Mutating a nanobody against a Photobacterium exonuclease domain-containing protein

The target is an exonuclease domain-containing protein from Photobacterium.

Target sequence: MKPISLENAVILDTETTGLDSNAEIVEISVIEAATGNVLLDTLVTPVQLIPAEAIAIHGITNRQVSGSPIFPKVFKQLLEIVKGRNVLIYNAAYDMRLISQSMKRYGIDVFPFNTQCVMEWYAEFYDEWNDYHDNYKWQSLTNAARQQGIDISDLKAHRALADCEITRRVVMAVNQQLEAQL

Starting nanobody, numbered sequentially along the chain: QVQLQESGGGLVQAGGSLRLSCTTSGFTDYDMVFSWFRQAPGEEREFVGAIRWWNGRTYYADSVKGRFTISRDNAKNTFYLQMNSLKTEDTAVYYCAALRPVFLRDGGPPLQAYWGQGTQVTVSS

This is the structural model for those sequences.
Amino acid sequence: MKPISLENAVILDTETTGLDSNAEIVEISVIEAATGNVLLDTLVTPVQLIPAEAIAIHGITNRQVSGSPIFPKVFKQLLEIVKGRNVLIYNAAYDMRLISQSMKRYGIDVFPFNTQCVMEWYAEFYDEWNDYHDNYKWQSLTNAARQQGIDISDLKAHRALADCEITRRVVMAVNQQLEAQL
Amino acid sequence: QVQLQESGGGLVQAGGSLRLSCTTSGFTDYDMVFSWFRQAPGEEREFVGAIRWWNGRTYYADSVKGRFTISRDNAKNTFYLQMNSLKTEDTAVYYCAALRPVFLRDGGPPLQAYWGQGTQVTVSS
């Protein structure tokens, strides 16, 4: 397998109201992959209330999102940031589905992002087989960090900005190991 | 199998304090979130506070921030809710829960949650 290039790439992560087809984005963060510089870090006001279990996972409350931009405004910023770049996402299929759901809710035309899933790439590197799905076993982002000896104790896992930086550190650690094998 | 059992509920006067315990049994994943919820009669269950097991960070609902504190004792497999400056509005059944974020493929299973039985807290005026 090949290292992931950090050149001309961004890392994106979201937090949401839930996991189903009605779920909405409540946080989006984007960092530059090579440097870790923050390009976008914002809450998003959902139409629906955030359920208690989602709040328990990410800590974002309904009061905190009150007065934040609505999704269409944030999406305009996101498009300018990702234009012409590779978008690295830990579990890309999930976050892109949530973005598409929010676009559909507001009548925004589908826009294909150029994405790569870090979770699937890492699962192949870690090389544990999942007989049930007949593929490599997926690892949570925090498990991937622990398995690579990355200290994330200073970061708030399951917040979008922190998860972007954790993803970046995982990519760098794995790239270093793959490059050392050459 | 994760099992959770609350204790320490009861009757307390407004302004008083009470400490709830949640004893867990079974193995806990590194990525678990342990949480307290509460439900008053005729209302939806609401989030009270949580602790991330792997780093011990806590966060709270706005209605209890500054009055309630979550702590853990890893040796006893127990986490606590210390409730201070109690108000009559805090009267509810309190539940502890263990939450595991579940990775989804499209249409995958919902968030995996394990619930305790609940303990009544009553705050009298």

All structures and binding outcomes here are computer predictions, not laboratory measurements.

Step 1. The binder mutations Tyr30Gln, Tyr59Ile and Leu111Gln give much lower predicted affinity than the starting design, which remains the parent sequence. In CDR2, Tyr59 hydrogen-bonds to the backbone of target Ala56 and Ile57 and rests against target Gly59. Isoleucine has no hydroxyl for those bonds and only grazes this stretch. That may explain the loss, although the three mutations are not tested separately.

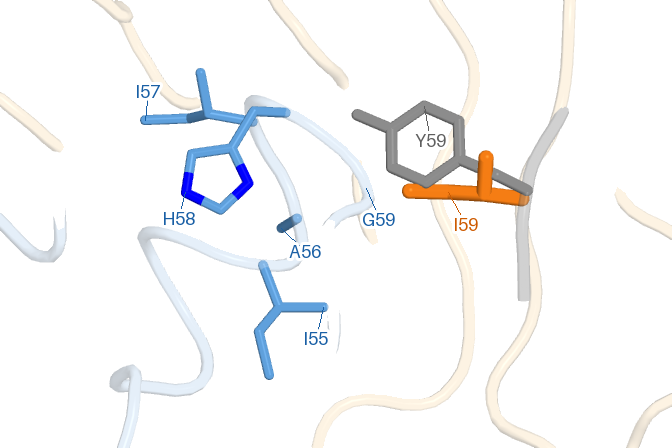
Tyr59Ile beside target Ala56, Ile57 and Gly59, with the old side chain gray, the new one orange and target residues blue. The close-ups each come from a single predicted structure, whose polar contacts are dashed; the discussion ignores those that don't recur across predictions.

Step 2. With Arg52Phe, Arg57Ser and Phe103Arg, the binder is inferior by the score, so the parent sequence stays. Phe52 cannot replace the arginine's hydrogen bonds to the backbone of target Ile57 and Ala157. In CDR3, Arg103 makes a backbone hydrogen bond to target Asn91 but gives up the phenylalanine's packing against target Met119, Trp138, Gln139 and Ser140. A charge may be ill suited to this partly nonpolar patch.

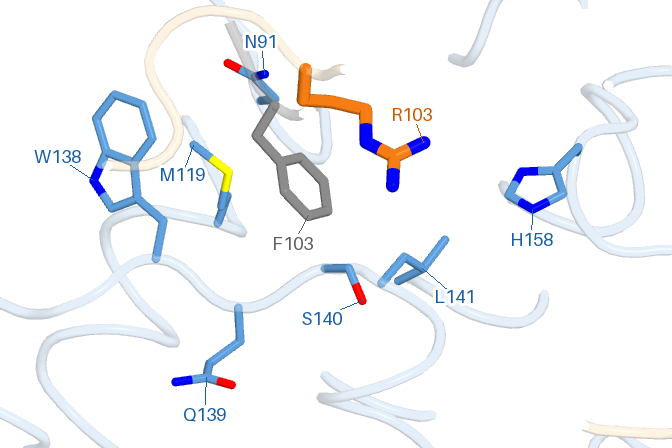
Phe103Arg with target Asn91, Met119, Trp138 and Ser140.

Step 3. Tyr30Ile and Trp54Phe improve the modelled interface and enter the parent sequence. In CDR1, residue 30 shifts from target Arg146 to Thr142 and Asn143. In CDR2, Phe54 keeps target Thr142 and Ile152 while releasing Ala157, and framework Asp62 stops packing against target Arg63. Smaller nonpolar side chains may fit better around the target's Thr142 helix, but either mutation could be responsible.

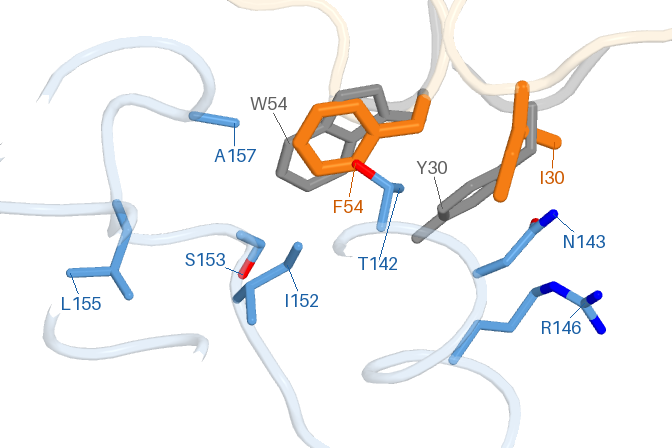
Trp54Phe and Tyr30Ile with target Thr142, Asn143, Arg146 and Ile152.

Step 4. Ala50Val with Leu104Ile is predicted to be severely damaging, and neither is kept. In the parent, binder Ala50 lightly contacts target Ala56, and binder Leu104 skims target Leu19 and Arg97. The variant cannot be placed reliably on the target, and such faint contacts do not explain why.

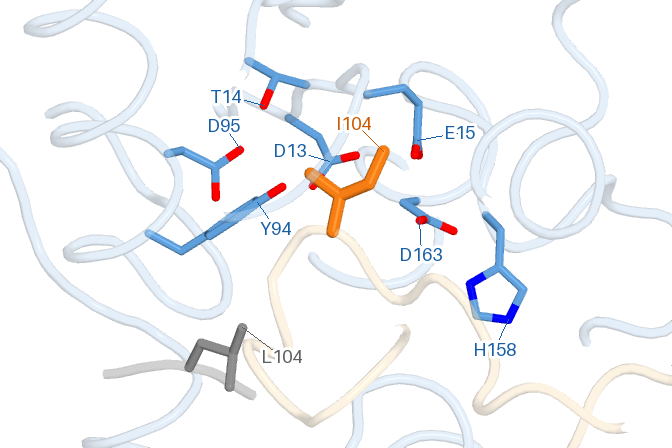
Leu104Ile with target Glu15, Tyr94 and His158.

Step 5. Combining Arg52Thr, Arg57Tyr, Leu99Tyr and Arg105Trp lowers predicted affinity sharply, leaving the parent sequence unchanged. Threonine is probably too short for the hydrogen bonds from binder Arg52 to the backbone of target Ile57 and Ala157. Tyrosine may also crowd target Ala56 and Ile57, where binder Leu99 sits. Without a dependable model of the variant, both ideas are conjecture.

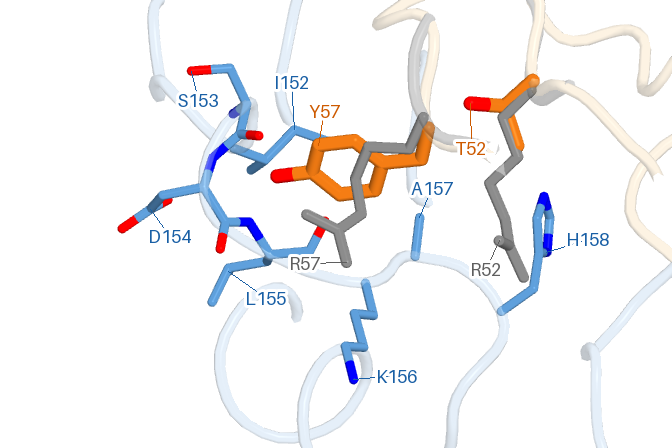
Arg57Tyr and Arg52Thr with the target stretch from Ile152 to His158.

Step 6. The binder carrying Arg52Lys, Asn55Ser and Arg105Pro is superior by the score and becomes the parent sequence. Pro105 retains the contact with target Trp138 and adds Met119, while binder Phe54 gains target Arg146 and binder Tyr59 gains target His58. Lys52 loses the arginine's hydrogen bonds, so they are dispensable in this setting, and Ser55 has no lasting contact. Proline's compact ring may suit the nonpolar patch and stiffen CDR3, though its contribution is not isolated.

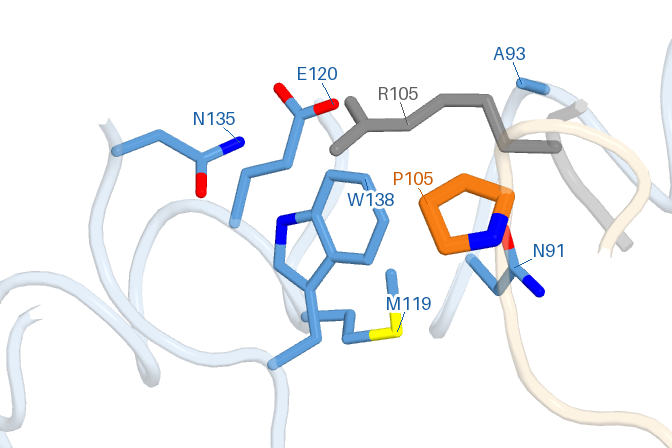
Arg105Pro with target Met119 and Trp138.

Step 7. Under Asp31Asn and Tyr59Gln, the modelled interface deteriorates greatly, and the pair is dropped. In the parent, Asp31 of CDR1 hydrogen-bonds to target Ser140 and Thr142, while Tyr59 bonds to the target backbone at Ala56 and Ile57. The variant has no reliable placement. A neutral amide may be a weaker acceptor than aspartate, and glutamine lacks tyrosine's reach and flat ring.

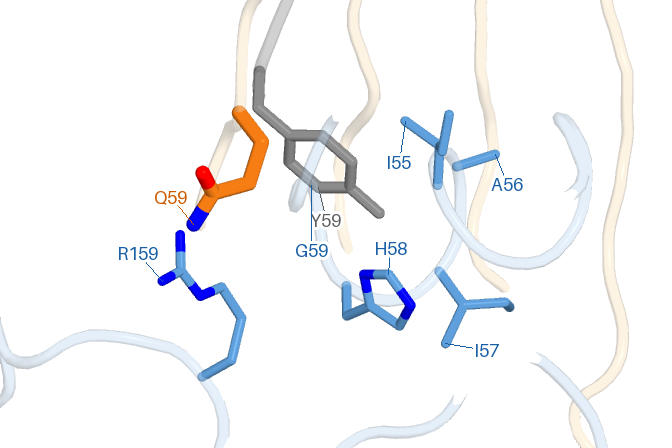
Tyr59Gln with target Ala56, Ile57, His58 and Gly59.

Step 8. Lys52Phe, Pro101Met, Phe103Gln and Pro105Met make the binder far inferior by the score and are discarded. In the parent's CDR3, Pro101 lies against target Ile57, Phe103 makes a backbone hydrogen bond to target Asn91, and Pro105 meets target Met119 and Trp138. Removing both prolines and a hydrophobic ring could loosen this loop, but the variant's structure is too uncertain to tell.

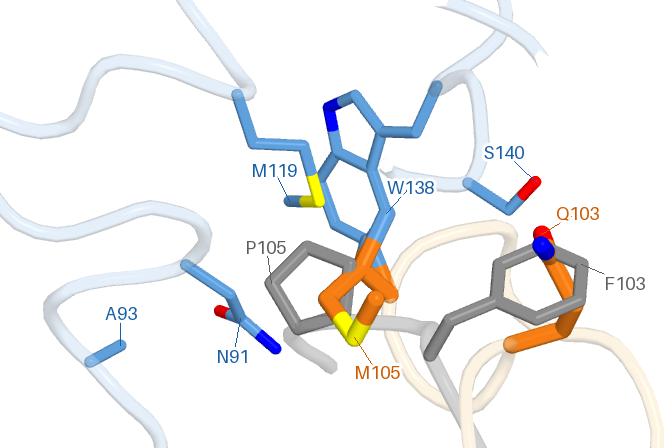
Pro105Met and Phe103Gln with target Asn91, Met119 and Trp138.

Step 9. For Asp31Thr with Tyr59Leu, predicted affinity is much lower, and the parent sequence stands. No trustworthy complex emerges. Leucine is hydrophobic but cannot reproduce tyrosine's hydrogen bonds to target Ala56 and Ile57, and threonine removes the carboxylate facing target Ser140 and Thr142. As in step 7, either position could account for the loss.

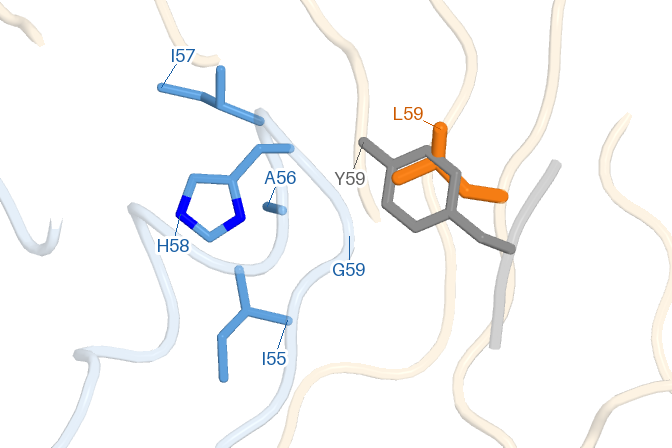
Tyr59Leu with the target stretch from Ile55 to Gly59.

Step 10. Together, Asp31His, Asp106Tyr and Pro110Val are predicted to be highly damaging and are not carried forward. In the parent, Asp106 leans on target Trp138 and Pro110 brushes target Leu19. Histidine may disrupt the bonds from binder residue 31 to target Ser140 and Thr142, but the variant's position is unresolved, and the CDR3 mutations could matter as much.

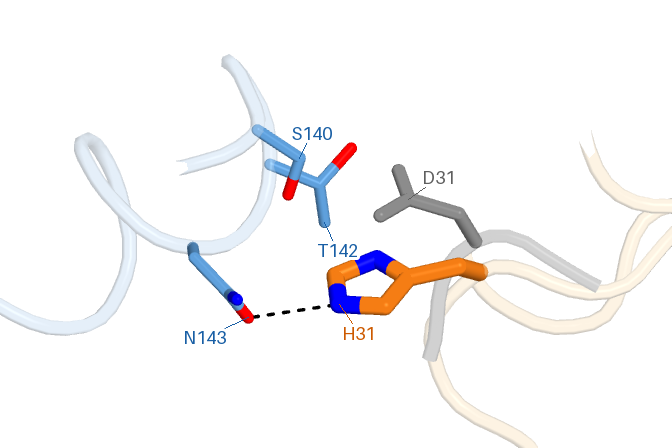
Asp31His with target Ser140, Thr142 and Asn143.

Step 11. Ile30Leu, Ser35Phe and Val102Tyr yield a binder far inferior by the score, so the parent sequence is retained. Its Ile30 contacts target Thr142 and Asn143, its Ser35 just reaches target Ala56, and its Val102 sits against target Leu19. The two new aromatic rings may be too bulky for these sites, although there is no credible model to check this against.

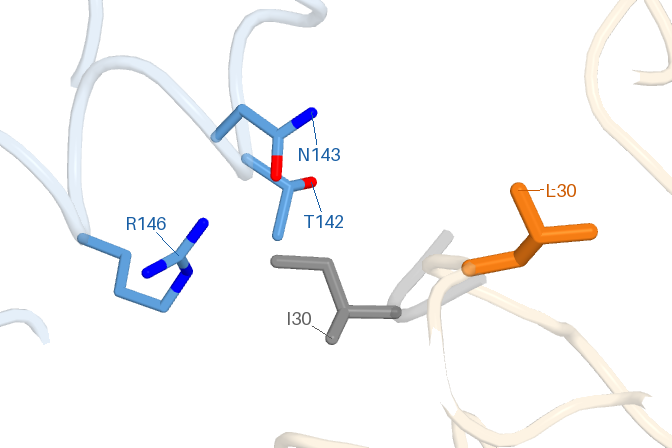
Ile30Leu with target Thr142, Asn143 and Arg146.

Step 12. With Val33Leu and Tyr59His, the modelled interface deteriorates badly, and both are set aside. Binder Val33 and Tyr59 each contact target Ile57 in the parent, whereas the variant finds no convincing placement. Histidine is aromatic but may fall short of the backbone that tyrosine reaches, and leucine may overfill the valine's space.

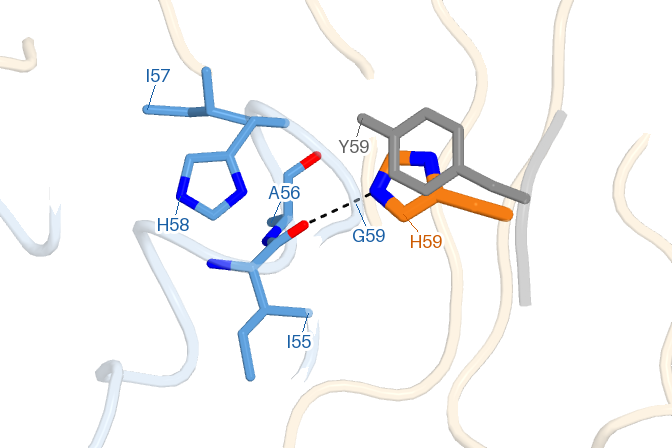
Tyr59His with target Ala56, Ile57 and His58.

Step 13. Val33Tyr and Phe103Ser bring predicted affinity far below that of the parent sequence, which stays. Tyrosine adds bulk where binder Val33 meets target Ile57. The bond from binder Phe103 to target Asn91 involves backbone and could in principle survive, so serine's cost may instead be lost hydrophobic surface. The variant's own contacts cannot be assigned reliably.

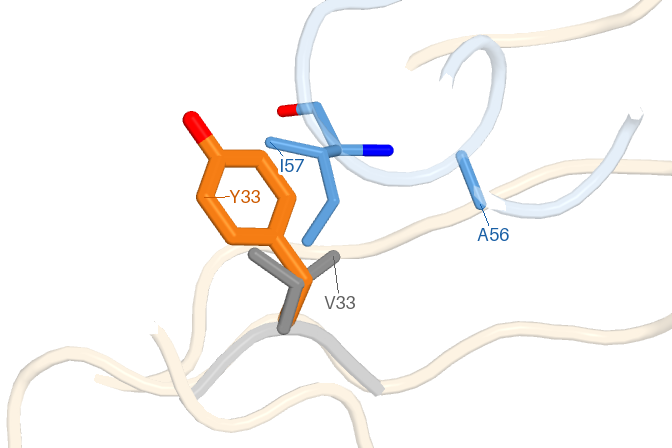
Val33Tyr with target Ala56 and Ile57.

Step 14. The set Ile30Ser, Val33Pro, Pro101Leu and Leu104Tyr is predicted to be strongly damaging and is rejected. In CDR1, Ser30 lets go of target Thr142 and Asn143, and Pro33 of target Ile57. In CDR3, Leu101 keeps target Ile57 and adds Leu19, while Tyr104 only skims target Trp138. The CDR1 changes may outweigh the added packing, perhaps because proline also distorts that loop.

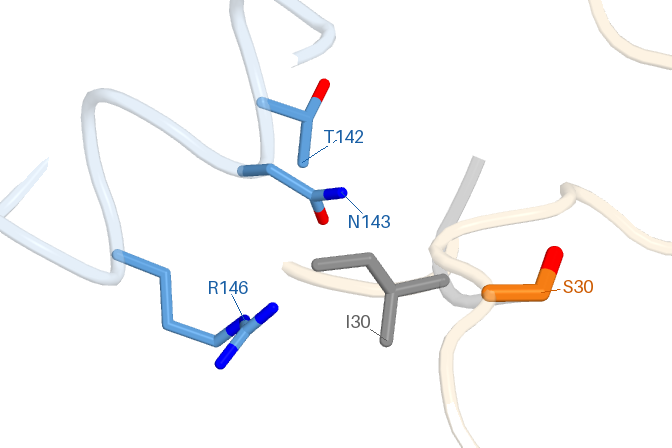
Ile30Ser with target Thr142, Asn143 and Arg146.

Step 15. Pro101Leu with Pro110Ser gives higher predicted affinity, and both join the parent sequence. Leu101 again spans target Leu19 and Ile57, where proline reaches only Ile57, while binder residue 110 still merely brushes target Leu19. Nearby packing rearranges: binder Pro109 replaces Val102 against target Leu19, and binder Val33 and Leu99 release target Ile57. Bridging two aliphatic side chains plausibly helps, which suggests that the loss in step 14 involves the other mutations.

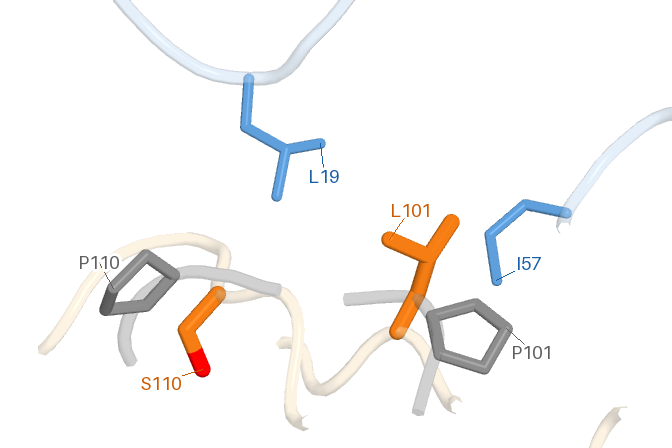
Pro101Leu and Pro110Ser with target Leu19 and Ile57.

Step 16. After Asp31Thr, Leu99Glu, Asp106Ser and Pro109Tyr, the binder is greatly inferior by the score, and none is kept. In the parent, Leu99 lies against target Glu53 and Ala56, so glutamate there could meet charge repulsion. Also at risk are the two aspartates' hydrogen bonds to target Ser140, Thr142 and His133, and the proline's fit against target Leu19 and Tyr94. No reliable structure distinguishes these possibilities.

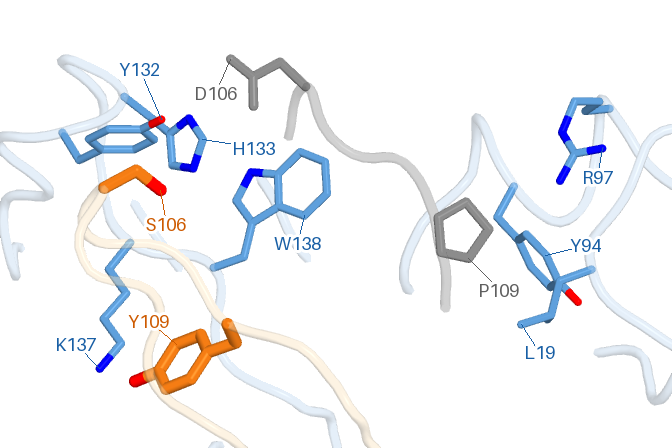
Pro109Tyr and Asp106Ser with target Leu19, Tyr94 and His133.

Step 17. Trp53Val, Phe103Ile, Pro109Leu and Gln112Glu are jointly predicted to be advantageous and are adopted. Ile103 trades the phenylalanine's contact with target Tyr94 for Met119 and Ser140 while keeping Trp138, and Leu109 preserves the packing against target Leu19 and Tyr94. Binder Arg57 gains a hydrogen bond to target His158, and binder Leu104 a backbone bond to target Trp138. Binder residues 53 and 112 have no lasting contact before or after, so a better aliphatic fit in CDR3 is a plausible, unproven cause.

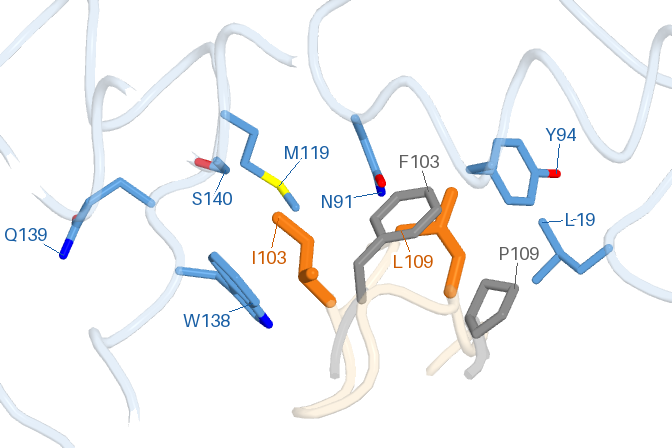
Phe103Ile and Pro109Leu with target Leu19, Tyr94, Met119 and Trp138.

The design from step 17 is the best overall, with a confidently modelled interface and much higher predicted affinity than the start. It carries Tyr30Ile, Arg52Lys, Trp53Val, Trp54Phe, Asn55Ser, Pro101Leu, Phe103Ile, Arg105Pro, Pro109Leu, Pro110Ser and Gln112Glu.

Final nanobody: QVQLQESGGGLVQAGGSLRLSCTTSGFTDIDMVFSWFRQAPGEEREFVGAIKVFSGRTYYADSVKGRFTISRDNAKNTFYLQMNSLKTEDTAVYYCAALRLVILPDGGLSLEAYWGQGTQVTVSS

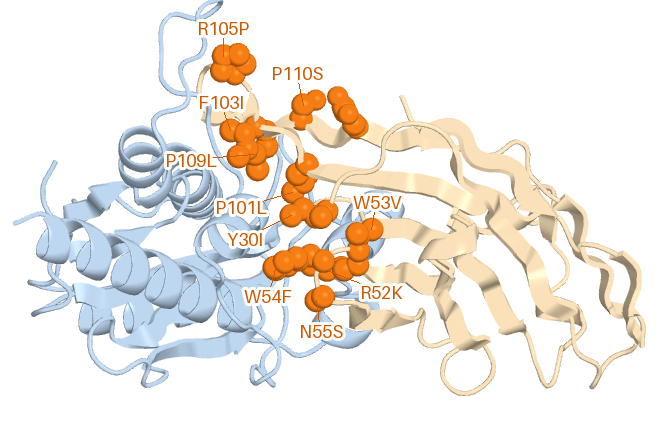
The whole final complex, with the target pale blue, the binder pale orange and side chains that differ from the start as orange spheres.

Against this target, the predictions favor keeping two hydrogen-bonding residues: binder Tyr59, facing the backbone of target Ala56 and Ile57, and binder Asp31, facing target Ser140 and Thr142. Every variant replacing either fares far worse, though always alongside other mutations. Framework Phe37 and Phe47, never varied, cover the target helix from Ala52 to Ala56.

Elsewhere, the predictions favor nonpolar side chains of moderate size. Binder Ile30 and Phe54 flank target Thr142. In CDR3, Leu101 bridges target Leu19 and Ile57, Ile103 covers target Met119 and Trp138, Pro105 meets target His133, and Leu109 rests on target Leu19 and Tyr94.

The predictions disfavor combinations that put a polar or charged residue at binder position 30 or 103, replace binder Val33, or bring an acid close to target Glu53. Because every step changes several residues, these preferences are firmer for the combinations than for any single mutation.